A phenylalanine on a β-strand sits at the heart of this site, with an arginine, an aspartate and a proline presented on the loops around it. The target is a DUF2188 domain-containing protein from the Rhizobium/Agrobacterium group, and the design is a 65-residue helical minibinder.

Target: MPRAFTSISIFAFDLDDRGQPVRAWKTVYDGGEAEAVEEAKAAARSHAGALVVKREGHPVVGEEGDPIVVFQSGKIGDFD

Starting binder: MSADERARAARAAINRRKRQFFELLVGLRKMGLASPEELERMWDGFVDAMEELERRVEEARRAAQ

The predicted pose of the binder on its target:
């Protein structure tokens, strides 16, 4: 039975000169999903937007699954 | 550091090791250095070990309350 690995990433966005959201930073979060959401809420207070995404993968297939948005706030741009 | 904080740190460390091992196995797959059956066996064994560690972390957290 294949087992999946779930990754969690946090993104923060700022606005460029034209007001478009661009990625300020990304981090892979090794803690729990609820803690990642709290980190993203904190980031949204100092950035234009924040996002938490999770993906499932399995090494046999070598591909990650579709991103699942767990949390978003504010202005969100391209995150991959 | 509280027992809850220590447990969260330990779970994050366990998950970091799972991610690192996952990435290693994906690399072996991409280079053709291991069969799908070998990769699944190695992954399942590692995950089993990490789940046992997670259980022990939770037991230690509860014992400290």
């Amino acid at each position: 039975m294949p087992r999946a690995f779930t990754s969690i990433s946090i993104f923060a966005f700022d606005l460029d000169d034209r007001g478009q959201p661009v990625r300020a930073w990304k981090t892979v979060y090794d803690g729990g999903e609820a803690e990642a959401v709290e980190e993203a809420k904190a980031a949204a207070r100092s950035h234009a937007g924040a996002l938490v995404v999770k993906r499932e993968g399995h090494p046999v297939v070598g591909e990650e699954g579709d991103p699942i948005v767990v949390f978003q706030s504010g202005k969100i741009g391209d995150f991959d | 550091m509280s027992a809850d904080e220590r447990a969260r740190a330990a779970r994050a460390a366990i998950n970091r090791r799972k991610r690192q091992f996952f990435e290693l196995l994906v690399g072996l797959r991409k280079m053709g250095l291991a069969s799908p059956e070998e990769l699944e066996r190695m992954w399942d064994g590692f995950v089993d070990a990490m789940e046992e560690l997670e259980r022990r972390v939770e037991e230690a957290r509860r014992a400290a309350q």

All the structures here are models, and the binding outcomes are predictions drawn from them, not measurements.

At the start, the binder's first helix runs from target E35, past D30 and the central F5, to the loop spanning G57 to V60. Its second helix meets the same loop and F5, and also reaches target R3. Each round makes an edit to the incumbent, the best binder so far.

## Round 1: N15R

In the modelled complex, the N15R variant binds less favorably than the starting design. Binder N15, on helix 1, hydrogen-bonds to the backbone of target D30. Arginine keeps that bond, lies against D30 and also reaches the backbone of target T6. The contacts look richer, so they don't explain the decline. N15 stays.

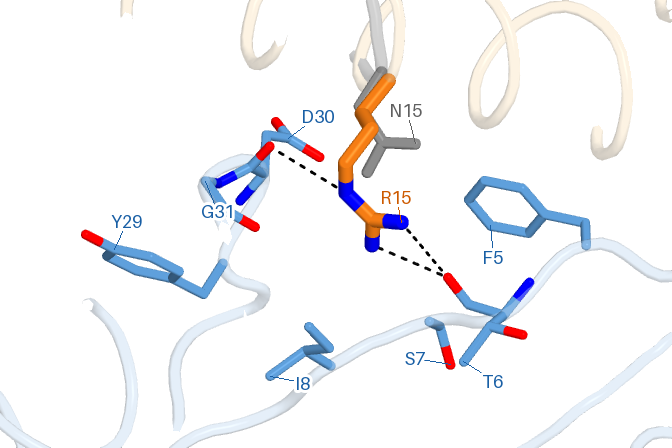
N15R near target F5, T6 and D30, with the old side chain in gray, the new one in orange and target residues in blue. In every panel, a dashed line is a polar contact in that particular model; some don't hold up in repeat predictions, and the text doesn't count them.

## Round 2: R19L

Predicted binding drops sharply with R19L. Binder R19, a turn further along helix 1, rests against target F5 and V28 and forms a salt bridge with D30. With leucine, the binder has no reliable placement on the target. Presumably a short hydrocarbon cannot replace a side chain that both covers the strand residues and pairs with the acid beside them.

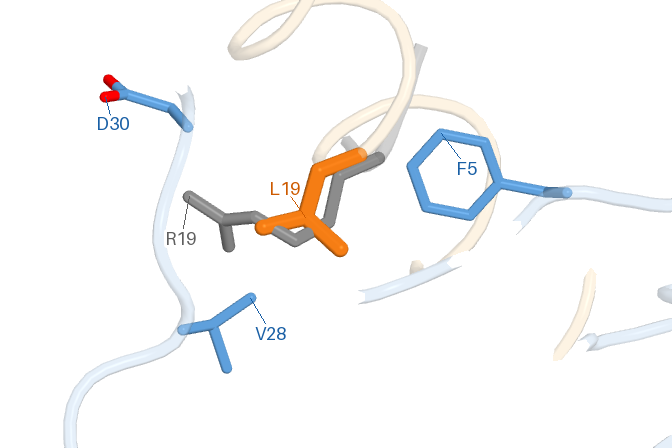
R19L with target F5, V28 and D30.

## Round 3: N15D

Against this target, N15D is predicted to make a worse binder. Aspartate gives up asparagine's hydrogen bond to the backbone of target D30, and instead touches G31 and bonds to its backbone. The shape is almost unchanged, so the likely costs are the loss of the amide donor and a new negative charge near D30.

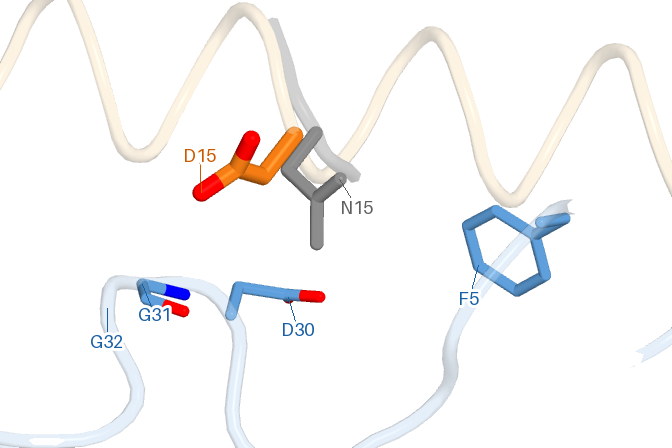
N15D beside target F5, D30, G31 and G32.

## Round 4: F22S

The F22S variant is computed to bind less favorably than the incumbent, still the starting design. From helix 1, binder F22 spans target F5 and the loop residues G57, H58 and P59. Serine reaches only P59, probably leaving much of this largely nonpolar patch uncovered.

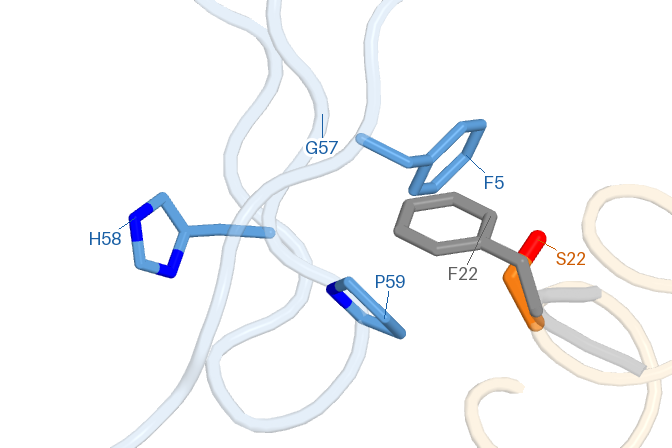
F22S among target F5, G57, H58 and P59.

## Round 5: F22L

With F22L, predicted binding goes up. Leucine touches target F5, G57, H58 and P59 just as phenylalanine does, so the patch can be covered without an aromatic ring. Elsewhere, binder W43 stops leaning on target R3 but keeps its hydrogen bond there. Leucine may fit more comfortably between strand and loop, though the contacts alone don't account for the gain. The F22L design becomes the incumbent.

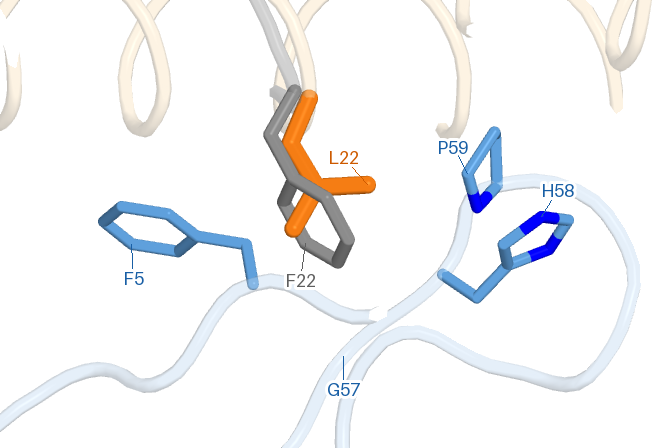
F22L among target F5, G57, H58 and P59.

## Round 6: R19S

R19S makes for a far worse binder in the prediction. The arginine's contacts with target F5, V28 and D30 give way to a complex too uncertain to interpret. A small polar residue has now fared as poorly as a hydrophobic one, which suggests that this position needs arginine's reach, its charge or both.

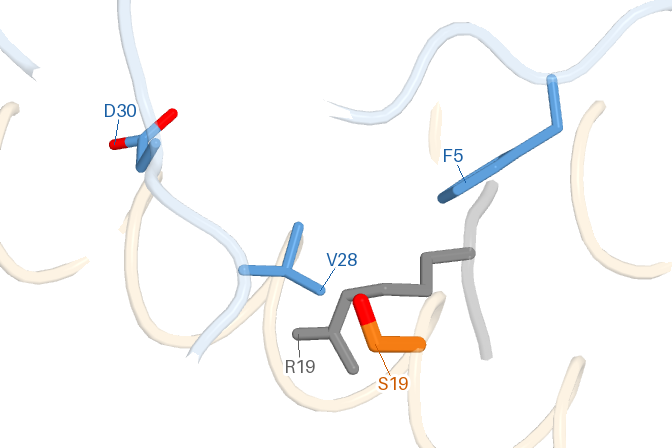
R19S with target F5, V28 and D30.

## Round 7: W43F

Modelled with the target, the W43F variant binds far less favorably than the incumbent. Binder W43, on helix 2, sits against target F5 and P59 and hydrogen-bonds to the backbone of R3. Phenylalanine touches target R3, A4, F5, H58 and P59, but has no ring NH to donate.

Helix 1 changes its contacts too: binder R19 and L22 both lose target F5, while binder A12 and R16 gain interactions with target D30, and binder V26 with target P59. The missing hydrogen bond and the poorer enclosure of F5 plausibly outweigh those additions.

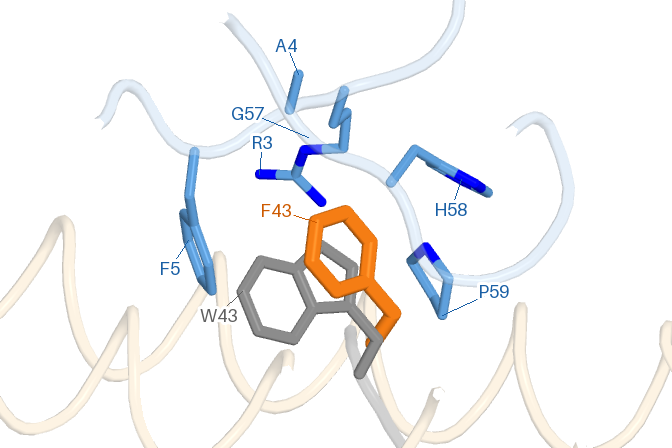
W43F with target R3, A4, F5, H58 and P59.

## Round 8: R29K

Predicted binding stays about where it is with R29K. In the incumbent, R29 on helix 1 hydrogen-bonds to the backbone of target P59. Lysine bonds to the backbone of neighboring V60, as arginine does in the starting design. Either long, positive donor seems to suit this loop, and with no clear gain the incumbent keeps R29.

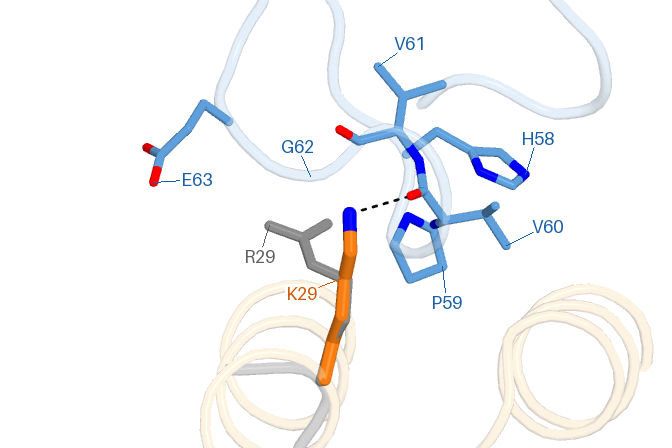
R29K beside the target segment from H58 to E63.

## Round 9: E51K

E51K is expected to make a much worse binder. In the incumbent, E51 on helix 2 forms a salt bridge with target R3, whereas lysine finds no lasting partner. New contacts elsewhere, from binder A12 and R16 to target D30 and from binder L22 to target E63, do not compensate. Beyond removing an ion pair, the edit puts a positive charge near R3, and that repulsion may be much of the cost.

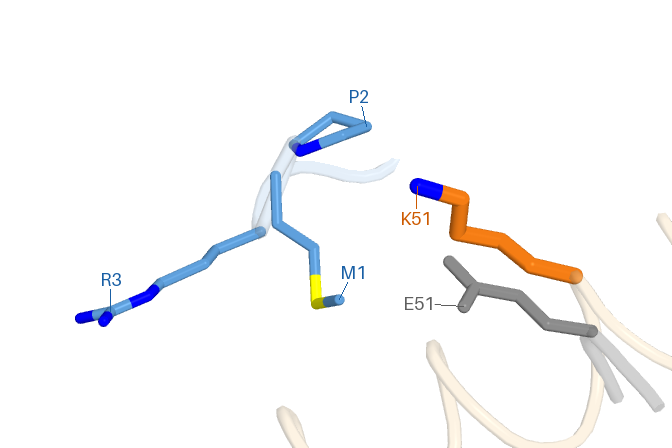
E51K near target M1, P2 and R3.

## Round 10: L22V

In the computed complex, the L22V variant binds much less favorably than the incumbent. Valine retains target F5 and P59 but loses G57 and H58. Binder L25 and R29 also let go of target P59, and binder E51 of target R3, although binder W43 picks up target V60. Being shorter and β-branched, valine probably cannot fill the space against the loop as leucine does, and the mismatch appears to spread across the interface.

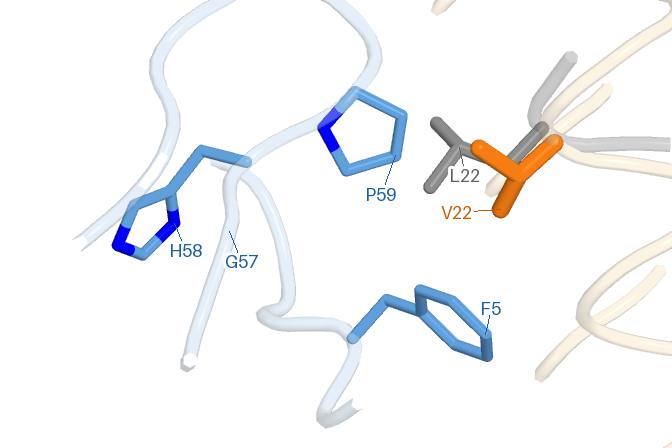
L22V among target F5, G57, H58 and P59.

## Round 11: L25F

Predicted binding falls steeply with L25F. Binder L25, on helix 1, lies against the ring of target P59. The phenylalanine variant settles into no trustworthy arrangement, so there are no new contacts to inspect. One possibility is that the larger, rigid side chain crowds the loop.

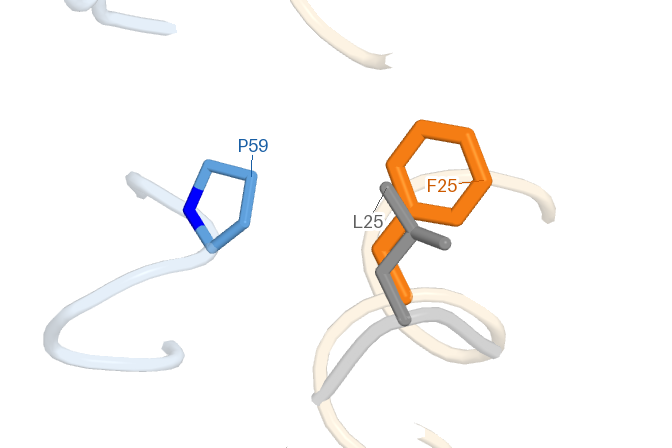
L25F next to target P59.

## Round 12: R29F

Against the target, R29F makes for a far worse predicted binder. Arginine hydrogen-bonds to the backbone of target P59, while with phenylalanine the binder's position becomes uncertain. Since lysine is tolerated here, the loop probably wants a flexible, positively charged donor, which an aromatic hydrocarbon cannot supply.

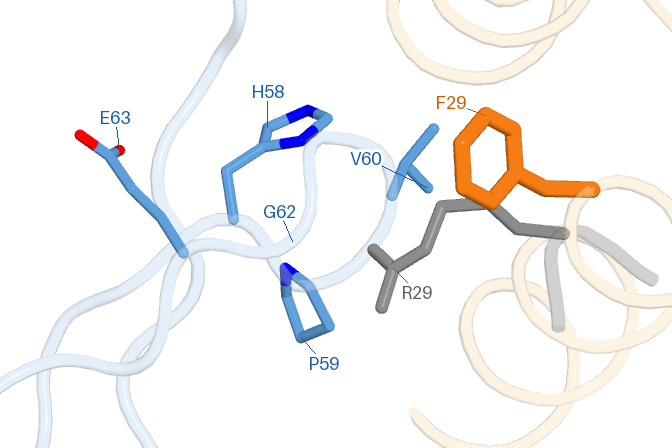
R29F near target H58, P59, V60 and E63.

## Round 13: K18M

The K18M variant is modelled as binding about as favorably as the incumbent. Binder K18, on helix 1, rests on target F5, and methionine does the same, suggesting that lysine's aliphatic stem matters more than its charge. Binder R29 gains a salt bridge with target E63 and binder L39 touches target V60, with no net benefit. K18 is retained.

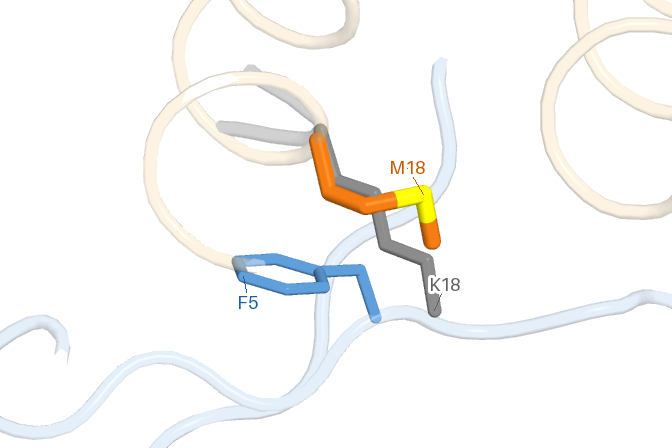
K18M next to target F5.

## Round 14: V47W

Computed binding rises with V47W. Valine at this helix 2 position touches only target R3, whereas tryptophan extends across R3, A4 and F5. Binder D44 now lies against target R3 and forms a salt bridge with it, binder E51 loses its own bridge to R3, and binder W43 adds target H58.

The broad indole likely helps by covering surface that valine cannot reach. The change of partners also suggests that R3 needs acidic neighbors more than it needs E51 in particular. V47W joins F22L in the incumbent.

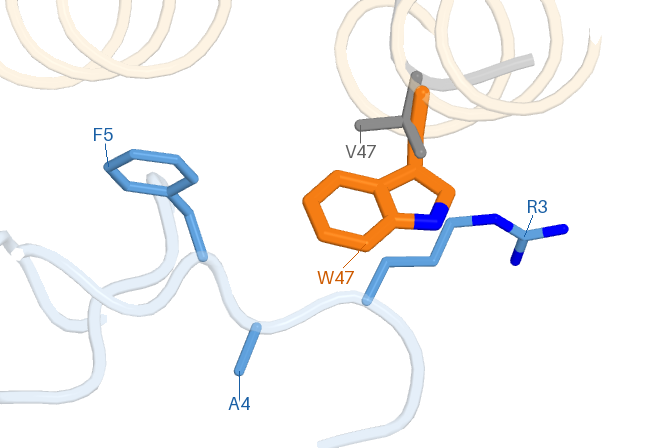
V47W alongside target R3, A4 and F5.

## Round 15: E40R

E40R is predicted to make a better binder. Glutamate, on helix 2 at the rim of the interface, only grazes target H58 and V60, and arginine just brushes V60. Such marginal contacts don't explain the improvement, although a longer-range electrostatic effect is conceivable. The incumbent now carries F22L+E40R+V47W.

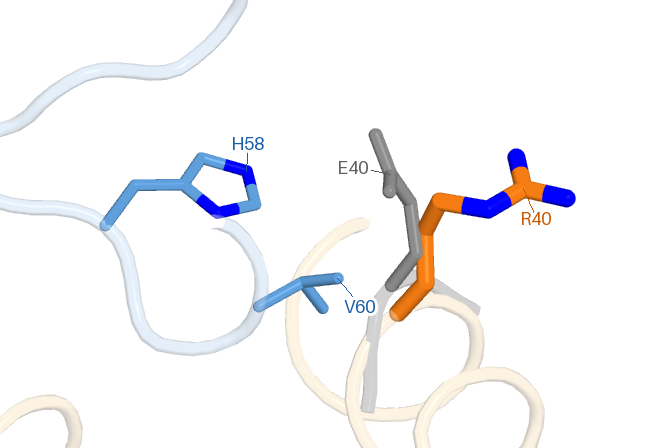
E40R near target H58 and V60.

## Round 16: L25V

In the model, the L25V variant binds far less favorably than the incumbent. Leucine contacts target P59, but with valine no dependable complex emerges. Both a larger and a smaller hydrophobic residue have now done badly here, so leucine's particular length and shape seem to matter. Its greater preference for helices may contribute as well.

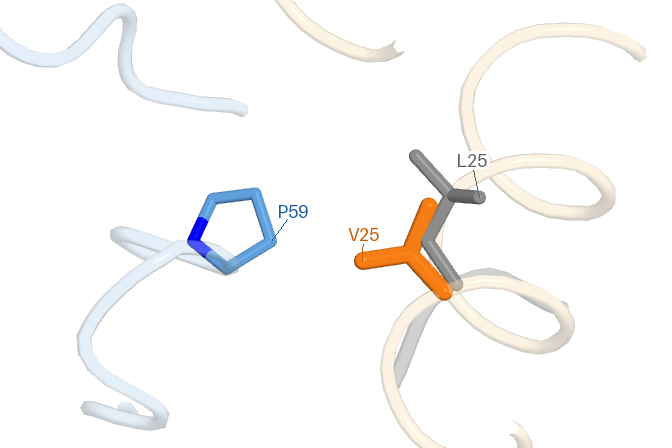
L25V next to target P59.

## Round 17: N15S

With N15S, predicted binding goes down. In the incumbent, N15 nestles against target F5 and D30 and hydrogen-bonds to the D30 backbone. Serine hardly reaches either residue and loses the bond. Taken with the arginine and aspartate results, this points to a spot that suits a neutral amide of asparagine's length.

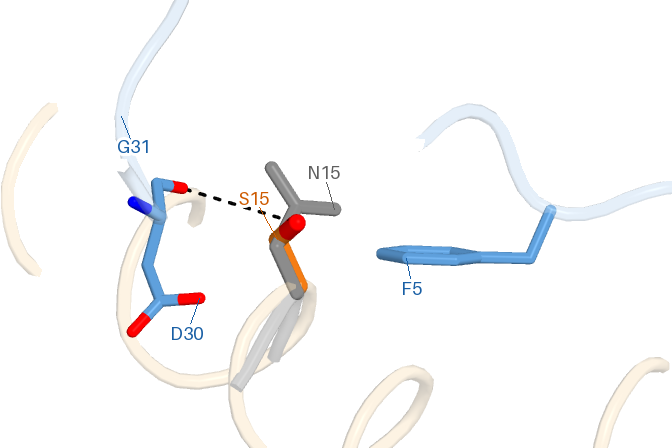
N15S beside target F5, D30 and G31.

## Round 18: D48Y

D48Y makes for a much worse binder in the calculation. Binder D48, on helix 2, forms a salt bridge with target R3, and the tyrosine variant cannot be placed on the target with any certainty. Losing the charge is the simplest interpretation, though the ring's bulk could also interfere. D48 stays.

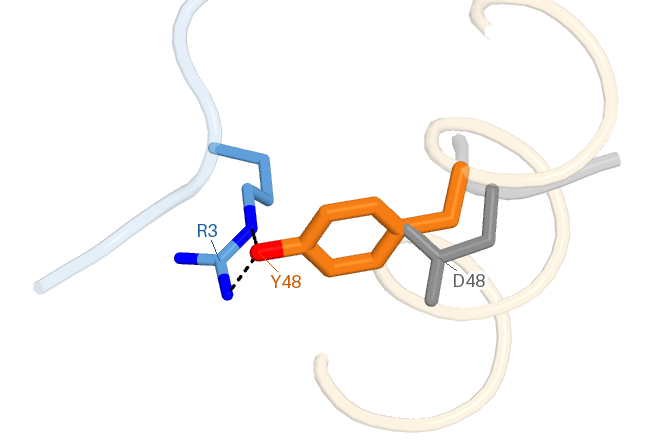
D48Y next to target R3.

## The resulting design

The best design overall is F22L+E40R+V47W, which has a confidently modelled interface and is predicted to bind far better than the start.

Final binder: MSADERARAARAAINRRKRQFLELLVGLRKMGLASPEELRRMWDGFWDAMEELERRVEEARRAAQ

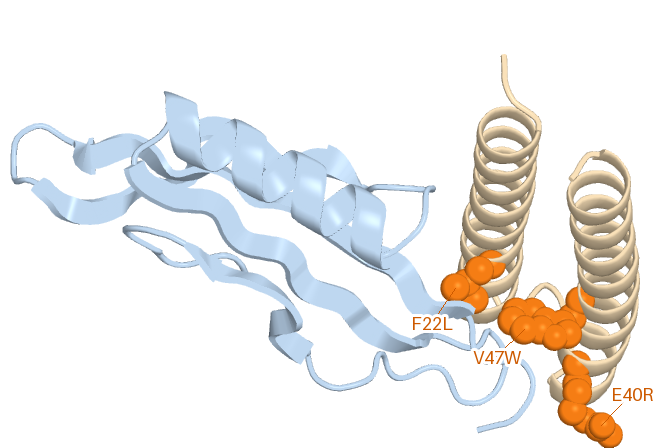
The whole final complex, with the target in pale blue, the binder in pale orange and the side chains changed by F22L+E40R+V47W as orange spheres.

## What this target wants

The predictions favor a closely fitted nonpolar cover over target F5 and the loop around P59. On the binder, that means leucine at 22 and 25, tryptophan at 43, where it also bonds to the backbone of target R3, and tryptophan at 47 to span target R3 to F5.

Around that core, they favor matched polar partners. Target D30 is best served by binder R19 for its charge and N15 for its backbone. Target R3 wants an acidic face on helix 2, with D44 and D48 in direct contact and E51 nearby. Binder position 29 takes arginine or lysine to bond to the loop backbone, 18 accepts lysine or methionine, and 40 prefers arginine to glutamate for reasons the contacts leave open.

The predictions argue against shrinking binder position 22 to valine or serine, changing the size of L25, swapping out N15 or R19, removing the hydrogen-bond donor at 29 or 43, and replacing the acid at 48 with an aromatic ring or the one at 51 with a positive charge.